The target was a DUF6382 domain-containing protein from Eubacteriales, possibly a single domain of it: MEILNNDFRLRLKEGSVKEFEKIVLSSGLCELFMPMGFVSCEDGELVSYNCSGYTPLRQCGLKDMRQALEILEKTFLLVSKAGEYLITPSRIMLTLDTIFYDRRTKRVRIAYVPMPQNRMNLQENMVTFIGEVGQQMSGKKREYLENVKKKIKENNYYINDIIHLIEELKRKIS

Its site was a largely hydrophobic patch of helices and loops with charged edges. The starting binder was a helical miniprotein of 78 residues: MSEELVERFLDLFYRLFGDEEPREEFARVLGRGSERAVATLLFVFRDHARRRGDEALAREIERANPEVFAELERELAR

Here is the predicted structure of the unmutated complex.
């Protein structure tokens, strides 16, 4: 997955994004997601994203735990609202490369990339993403987020419980 | 959103895109949706109907939701 200047581009298998999803995602009216463009090509679709002002999390250098928790909270809130726009939450790929952050406004946006069909489990996607954020951080902060992942799994939390947990943890860090 | 509004919206969705998607799950999620999300979907659906040549459907959508389209058009003009 590559970022070229202000554009993020990738090639998807034909049919990976449904017609109604493309219409919503290309409209620019769904603030949860980066605006997308679709171009048919010989073996699928070329997808481009308008990344103006936004940087993928991998390039943000997350070192502050409060900032990491804020970004996790904001990301999961966006995922929780995606269904309102007919975008299935479990289909949303959650990685350091597909979640974008604007340092000026502190806003998060998602570059929609559909999850492979055999890996569509929302809780596991969220837990894995927390781990990826933890890999950006120091040993003690990484261990902290690993313990958060463990708590989510042990209690079988779903998205609203996970968001509430992160909100509580964010408030406890002063 | 009211159940009545959600059902009308889903009737429109299935007129445009067919019945391959799970209606009951969409009804549940849309029932808890925001006014902005609904406005976005209505605009998107109206625009799609117009592009496929169904001007009557596009105008039906606009007439049923006059304040939604007026507000959204103001936002787009900014």
């Amino acid at each position: 997955m590559e970022i070229l200047n202000n554009d993020f581009r990738l090639r998807l298998k034909e049919g990976s994004v449904k017609e109604f999803e493309k219409i919503v995602l290309s409209s620019g009216l769904c603030e949860l997601f980066m605006p997308m463009g679709f171009v048919s090509c010989e073996d699928g679709e070329l997808v481009s994203y308008n990344c103006s002002g936004y940087t993928p999390l991998r390039q943000c250098g997350l070192k502050d735990m409060r900032q990491a928790l804020e970004i996790l909270e904001k990301t999961f809130l966006l995922v929780s609202k995606a269904g309102e726009y007919l975008i299935t939450p479990s289909r949303i790929m959650l990685t350091l490369d597909t979640i974008f952050y604007d340092r000026r406004t502190k806003r998060v946006r998602i570059a929609y990339v559909p999850m492979p069909q055999n890996r569509m489990n929302l809780q596991e996607n969220m837990v894995t993403f927390i781990g990826e954020v933890g890999q950006q951080m120091s040993g003690k902060k990484r261990e902290y987020l690993e313990n958060v992942k463990k708590k989510i799994k042990e209690n079988n939390y779903y998205i609203n419980d996970i968001i509430h947990l992160i909100e509580e943890l964010k408030r406890k860090i002063s | 959103m009211s159940e009545e509004l959600v059902e009308r919206f889903l009737d429109l969705f299935y007129r445009l895109f067919g019945d391959e998607e799970p209606r009951e799950e969409f009804a549940r999620v849309l029932g808890r949706g925001s006014e902005r999300a609904v406005a976005t979907l209505l605009f998107v659906f109206r625009d799609h109907a117009r592009r496929r040549g169904d001007e009557a459907l596009a105008r039906e959508i606009e007439r049923a939701n006059p304040e939604v389209f007026a507000e959204l058009e103001r936002e787009l003009a900014r």

Initially, the binder's third helix lay across target I23, V24, L29 and E84 to L86, while its first two helices reached target E19, F20, I23, G83 and L86. All structures and effects on binding were computed with a model, not measured. Each trial was compared with the working design, the best so far.

## Trial 1: E21L and L72F

E21L with L72F improved predicted binding. In a binder loop, E21 had formed a salt bridge with target K18; leucine kept its contact with target F20 and added L86, plausibly suiting those nonpolar neighbours. Binder E20 took over the salt bridge, while position 72 made no steady contact. Both mutations were carried forward, their separate effects unknown.

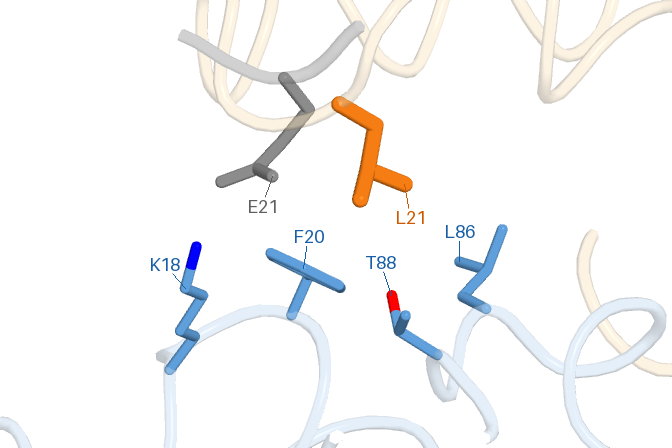
E21L, with the old side chain gray, the new one orange and target K18, F20, L86 and T88 blue. Each close-up shows one of several predicted models, with close polar atoms joined by dashes; the discussion ignores those that don't recur across predictions.

## Trial 2: F43K and F45Y

F43K and F45Y, in the third helix, left predicted binding essentially unchanged. Lysine mostly let go of target L29, while tyrosine lost target L86 but hydrogen-bonded to the backbone of target F20. Gains and losses may have cancelled. Neither mutation was kept.

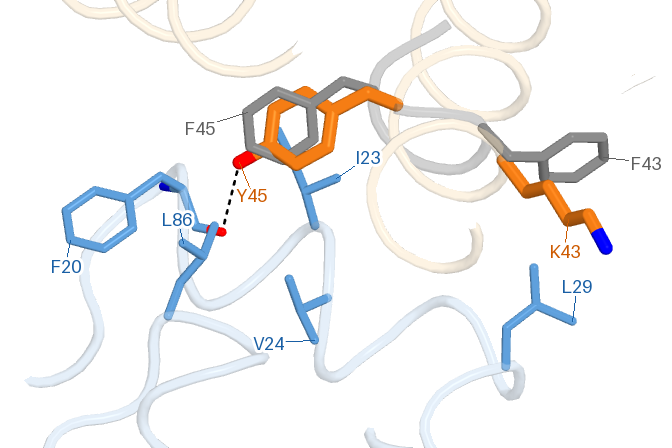
F45Y and F43K beside target F20, I23, V24, L29 and L86.

## Trial 3: E3R and I61V

E3R with I61V was predicted to stabilize the complex. Neither position, in the first and fourth helices, steadily touched the target. Binder F45 gained contact with target F20 and binder E20 lost its salt bridge, which does not clearly explain the gain. Both mutations joined the working design.

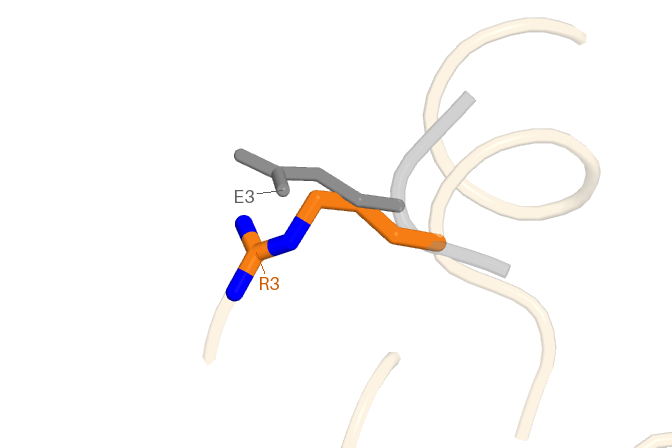
E3R, with no target residue near enough to draw.

## Trial 4: F9Y and F13Y

F9Y and F13Y, in the first helix, reduced predicted binding. Position 9 lost its contact with target L86, whereas position 13 still lay against target F20 and L86. The added hydroxyls may have been unwelcome beside this nonpolar surface.

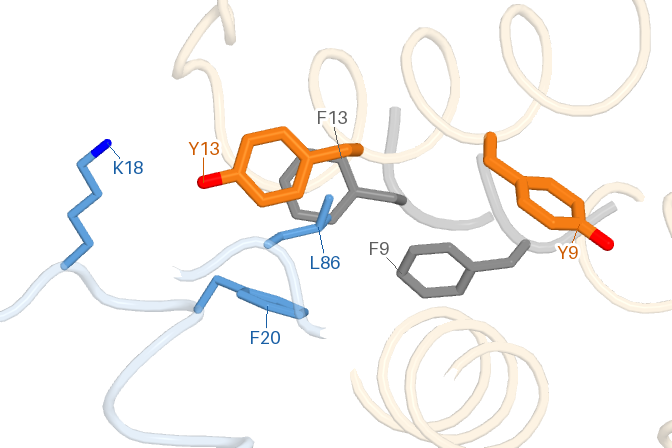
F13Y and F9Y near target K18, F20 and L86.

## Trial 5: F17Y and A37R

F17Y with A37R was predicted to be very harmful. Position 17, in the first helix, lost target I23. Arginine, in the third, added a salt bridge to target E84 and a hydrogen bond to Y85, but binder T40 and L41 came off that tyrosine. The new polar bonds apparently could not repay the lost packing.

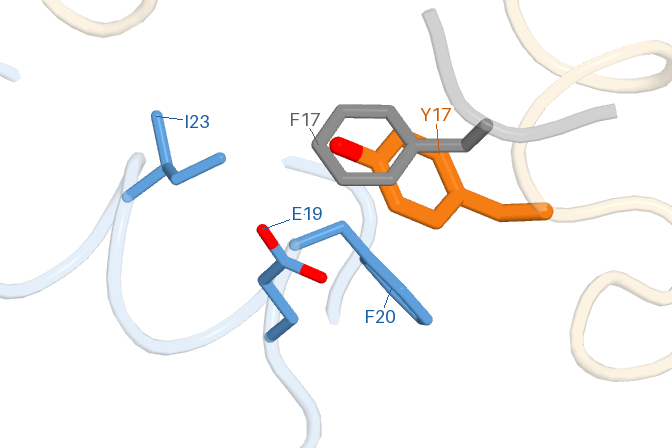
F17Y beside target E19, F20 and I23.

## Trial 6: F26L and L76V

F26L and L76V were predicted to be harmless, though no real help. Leucine in the second helix met target L86 as phenylalanine had, suggesting that the ring was dispensable. Position 76 had no steady contact either way, and the working design stood.

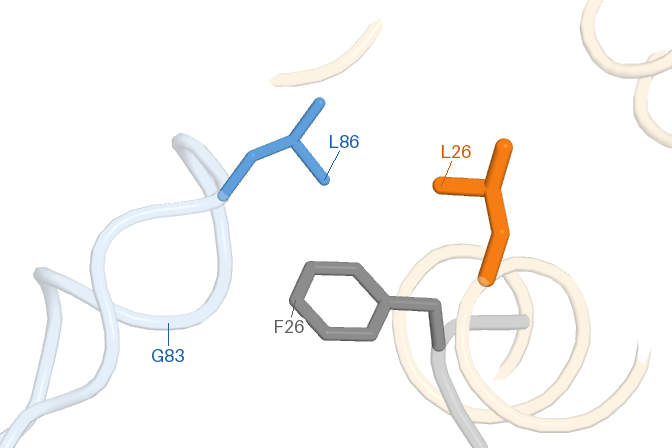
F26L near target G83 and L86.

## Trial 7: E24A and R51E

Predicted binding improved with E24A and R51E. Neither position, in the second and third helices, held a steady target contact, so the effect was presumably indirect. Elsewhere, binder E25 reached target G83, binder S34 gained a backbone hydrogen bond to target E84, and binder L76 met target L29. Both mutations were retained.

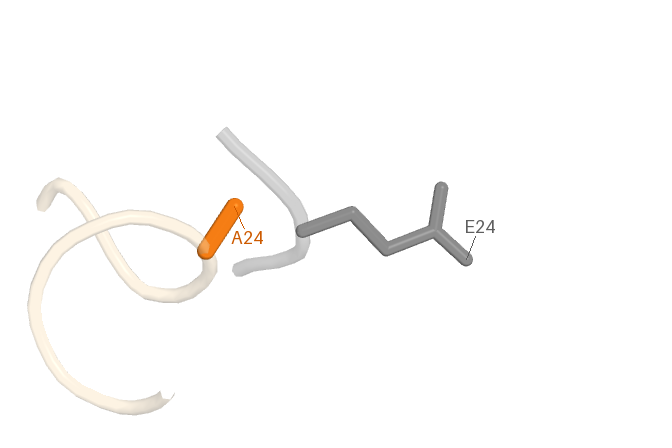
E24A, with no target residue within drawing range.

## Trial 8: S2W and E25F

S2W with E25F was predicted to destabilize the complex severely. Binder S2 had made no steady contact, while E25, in the second helix, had rested on target G83. The variant could not be placed reliably, so its contacts offer no explanation.

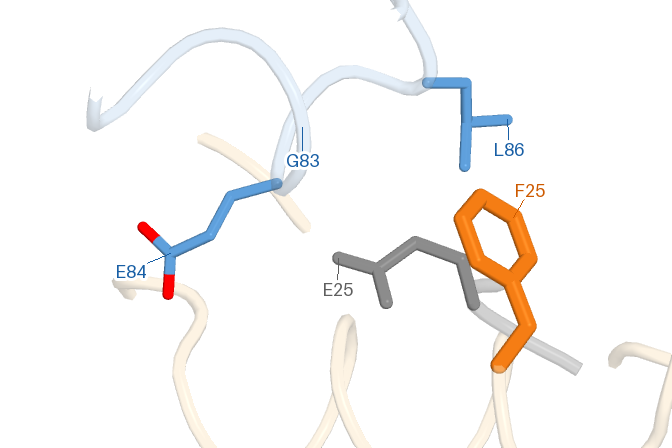
E25F, overlaid on the earlier pose, near target G83, E84 and L86.

## Trial 9: E25F and L30F

E25F with L30F sharply reduced predicted binding. Binder L30 had lacked a steady contact, and again no trustworthy pose emerged. The shared E25F is the natural suspect, perhaps too bulky beside target G83, but it was never tried alone.

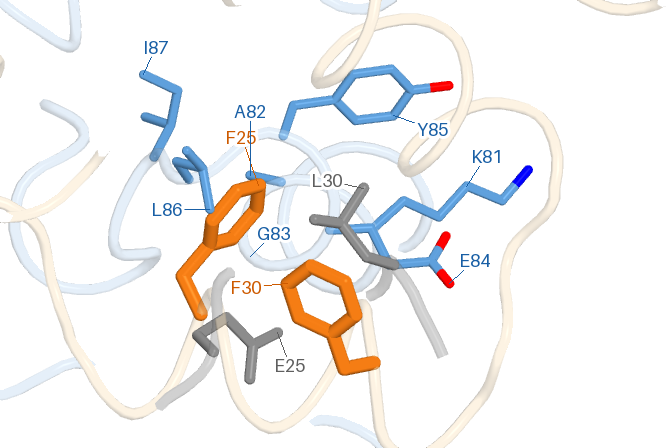
E25F and L30F, overlaid on the earlier pose, along target K81 to I87.

## Trial 10: F26L and A37G

F26L with A37G was predicted to be harmful. Position 26 kept target L86, but glycine only grazed target Y85, where alanine had nestled against both E84 and Y85. Since F26L had been tolerated earlier, glycine is the likelier cause, as it removes a methyl group and tends to loosen helices.

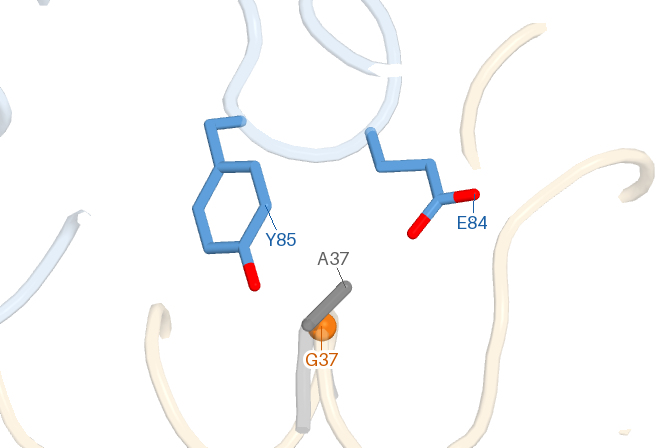
A37G beside target E84 and Y85.

## Trial 11: E20Y and S34T

The loop mutations E20Y and S34T reduced predicted binding. Tyrosine exchanged the salt bridge with target K18 for contact with target F20, and threonine lost serine's hydrogen bonds to target E84. Either polar loss could have mattered.

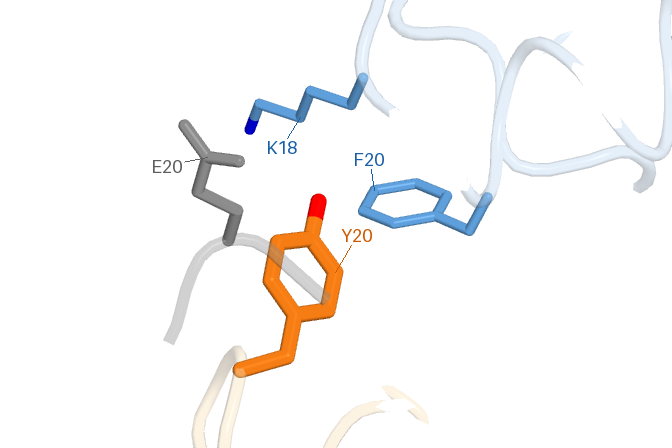
E20Y near target K18 and F20, with the old binder overlaid on the new pose.

## Trial 12: L21F and A37L

L21F and A37L were predicted to destabilize the complex greatly. Position 21 still touched target F20, and leucine at 37 additionally reached target L29. However, the binder shifted, and its P22 left target F20 and L86. Larger side chains may have pushed it out of register.

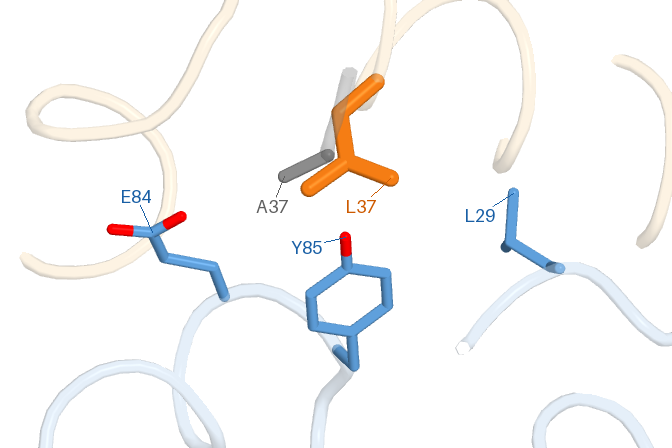
A37L among target L29, E84 and Y85.

## Trial 13: E20Q and L41Q

With E20Q and L41Q, predicted binding was greatly reduced. Position 20 lost its salt bridge to target K18. Position 41, in the third helix, abandoned target Y85 and L86 for I23 and a hydrogen bond to S26, in a different pose. A polar amide probably suited leucine's hydrophobic seat poorly.

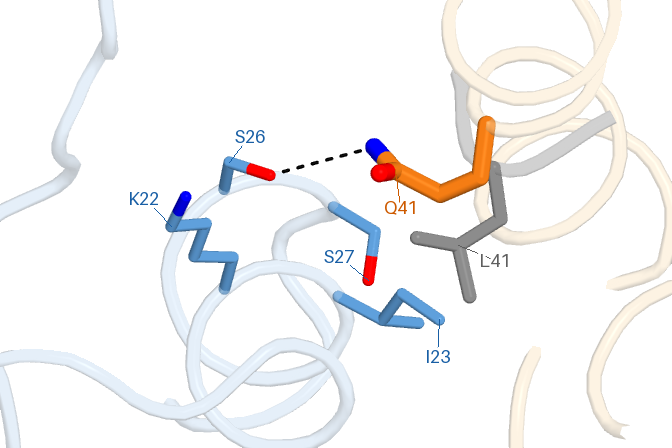
L41Q near target K22, I23, S26 and S27, with the old binder overlaid on the new pose.

## Trial 14: F17Y and F45V

F17Y with F45V was predicted to do substantial harm. Tyrosine kept target I23 but lost E19 and F20. Valine, presumably too short, held none of the contacts that binder F45 had made with target I23, V24 and L86.

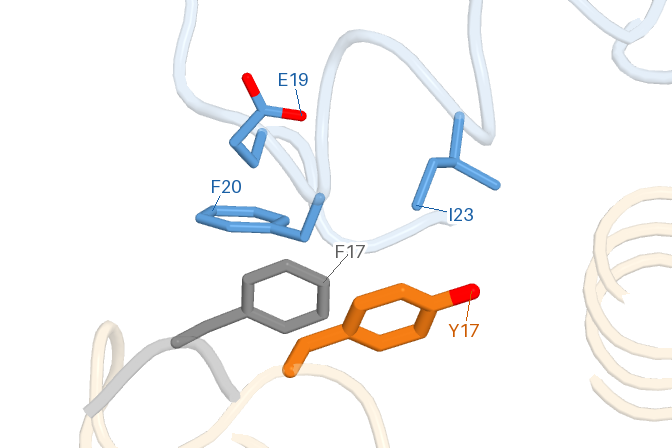
F17Y shown with target E19, F20 and I23.

## Trial 15: L41W and F72L

L41W with F72L was predicted to destabilize the complex. Tryptophan kept target Y85 and L86, adding V24 and a hydrogen bond to the E84 backbone, while position 72, in the fifth helix, stayed on target L29. Yet binder T40 lost target L29 and binder F45 lost target I23, so the large ring may have displaced its neighbours.

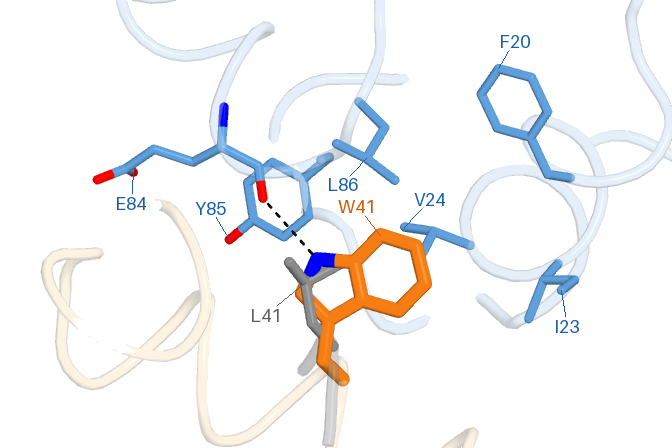
L41W among target F20, I23, V24, E84, Y85 and L86.

## Trial 16: F17H and R28L

F17H and R28L strongly reduced predicted binding. Histidine, smaller and more polar than phenylalanine, only brushed target E19 and F20 and lost I23. Binder R28 had scarcely reached target E84 and leucine made no steady contact, so position 17 seems the likelier cause.

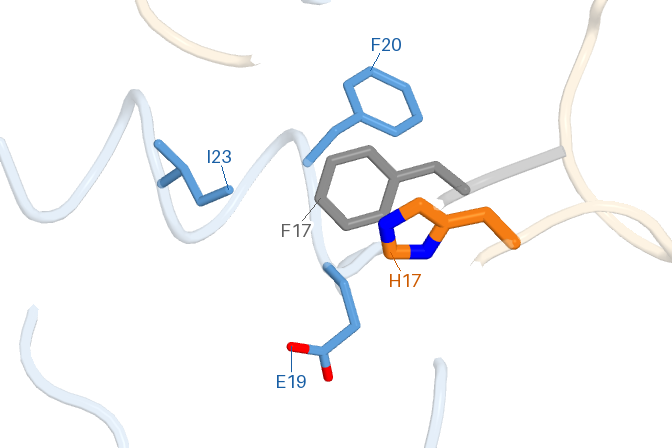
F17H beside target E19, F20 and I23.

## Trial 17: A37F and L76F

A37F with L76F was predicted to be highly harmful. Position 37 traded target E84 for L29, position 76 lost target L29, and the binder moved. As with arginine and leucine, there may have been too little room at 37.

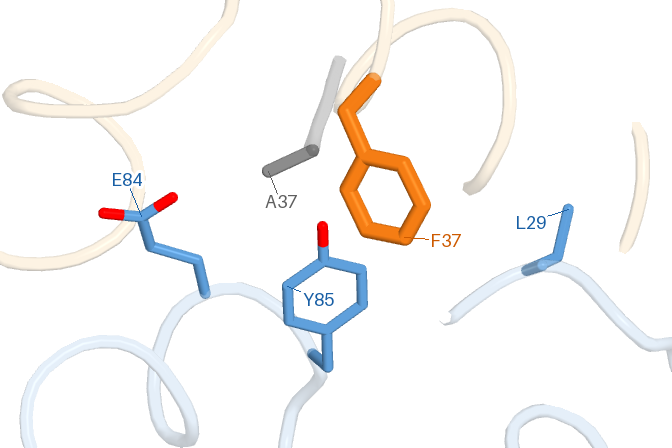
A37F near target L29, E84 and Y85.

## Trial 18: E20W and V44Y

Predicted binding was much reduced by E20W and V44Y. Binder E20 had paired with target K18, and binder V44 had sat against target I23 and V24. Crowding is plausible, but the variant had no dependable pose to show it.

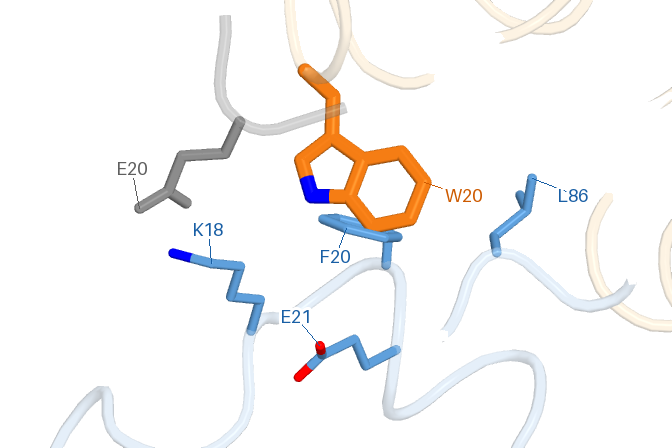
E20W, overlaid on the earlier pose, near target K18, F20, E21 and L86.

## The resulting design

The best design came from trial 7 and carried E3R, E21L, E24A, R51E, I61V and L72F. Its interface was confidently modelled, and its predicted binding was greatly improved over the start: MSRELVERFLDLFYRLFGDELPRAEFARVLGRGSERAVATLLFVFRDHARERGDEALAREVERANPEVFAEFERELAR

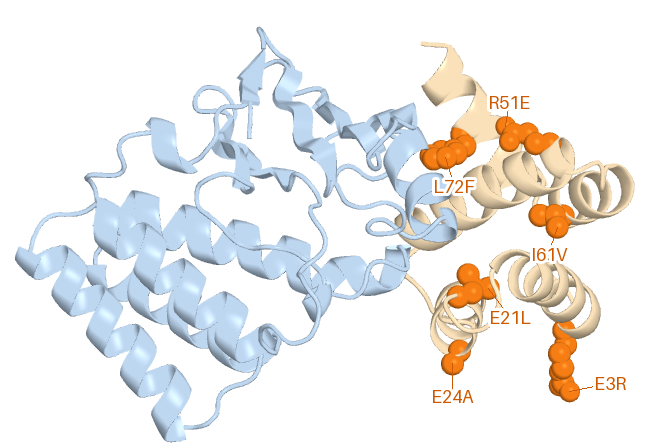
The final complex, with the target pale blue, the binder pale orange and the mutated side chains as orange spheres.

Because mutations came in pairs, preferences at single positions are inferences. The predictions favor a hydrophobic centre: binder F17 on target E19, F20 and I23, a leucine at 21 on target F20, and binder L41, V44 and F45 across target I23, V24, Y85 and L86. Position 26 appeared to accept phenylalanine or leucine, while position 37 favored alanine over both glycine and larger residues.

At the rim, the predictions favor binder S34 hydrogen-bonding to target E84, and glutamates at 20 and 25 near target K18 and G83, although the K18 salt bridge did not always track the outcome. They argue against polar replacements at 17 and 41, a short side chain at 45, and extra bulk at 25, 37, 41 or 44, even where it adds contacts.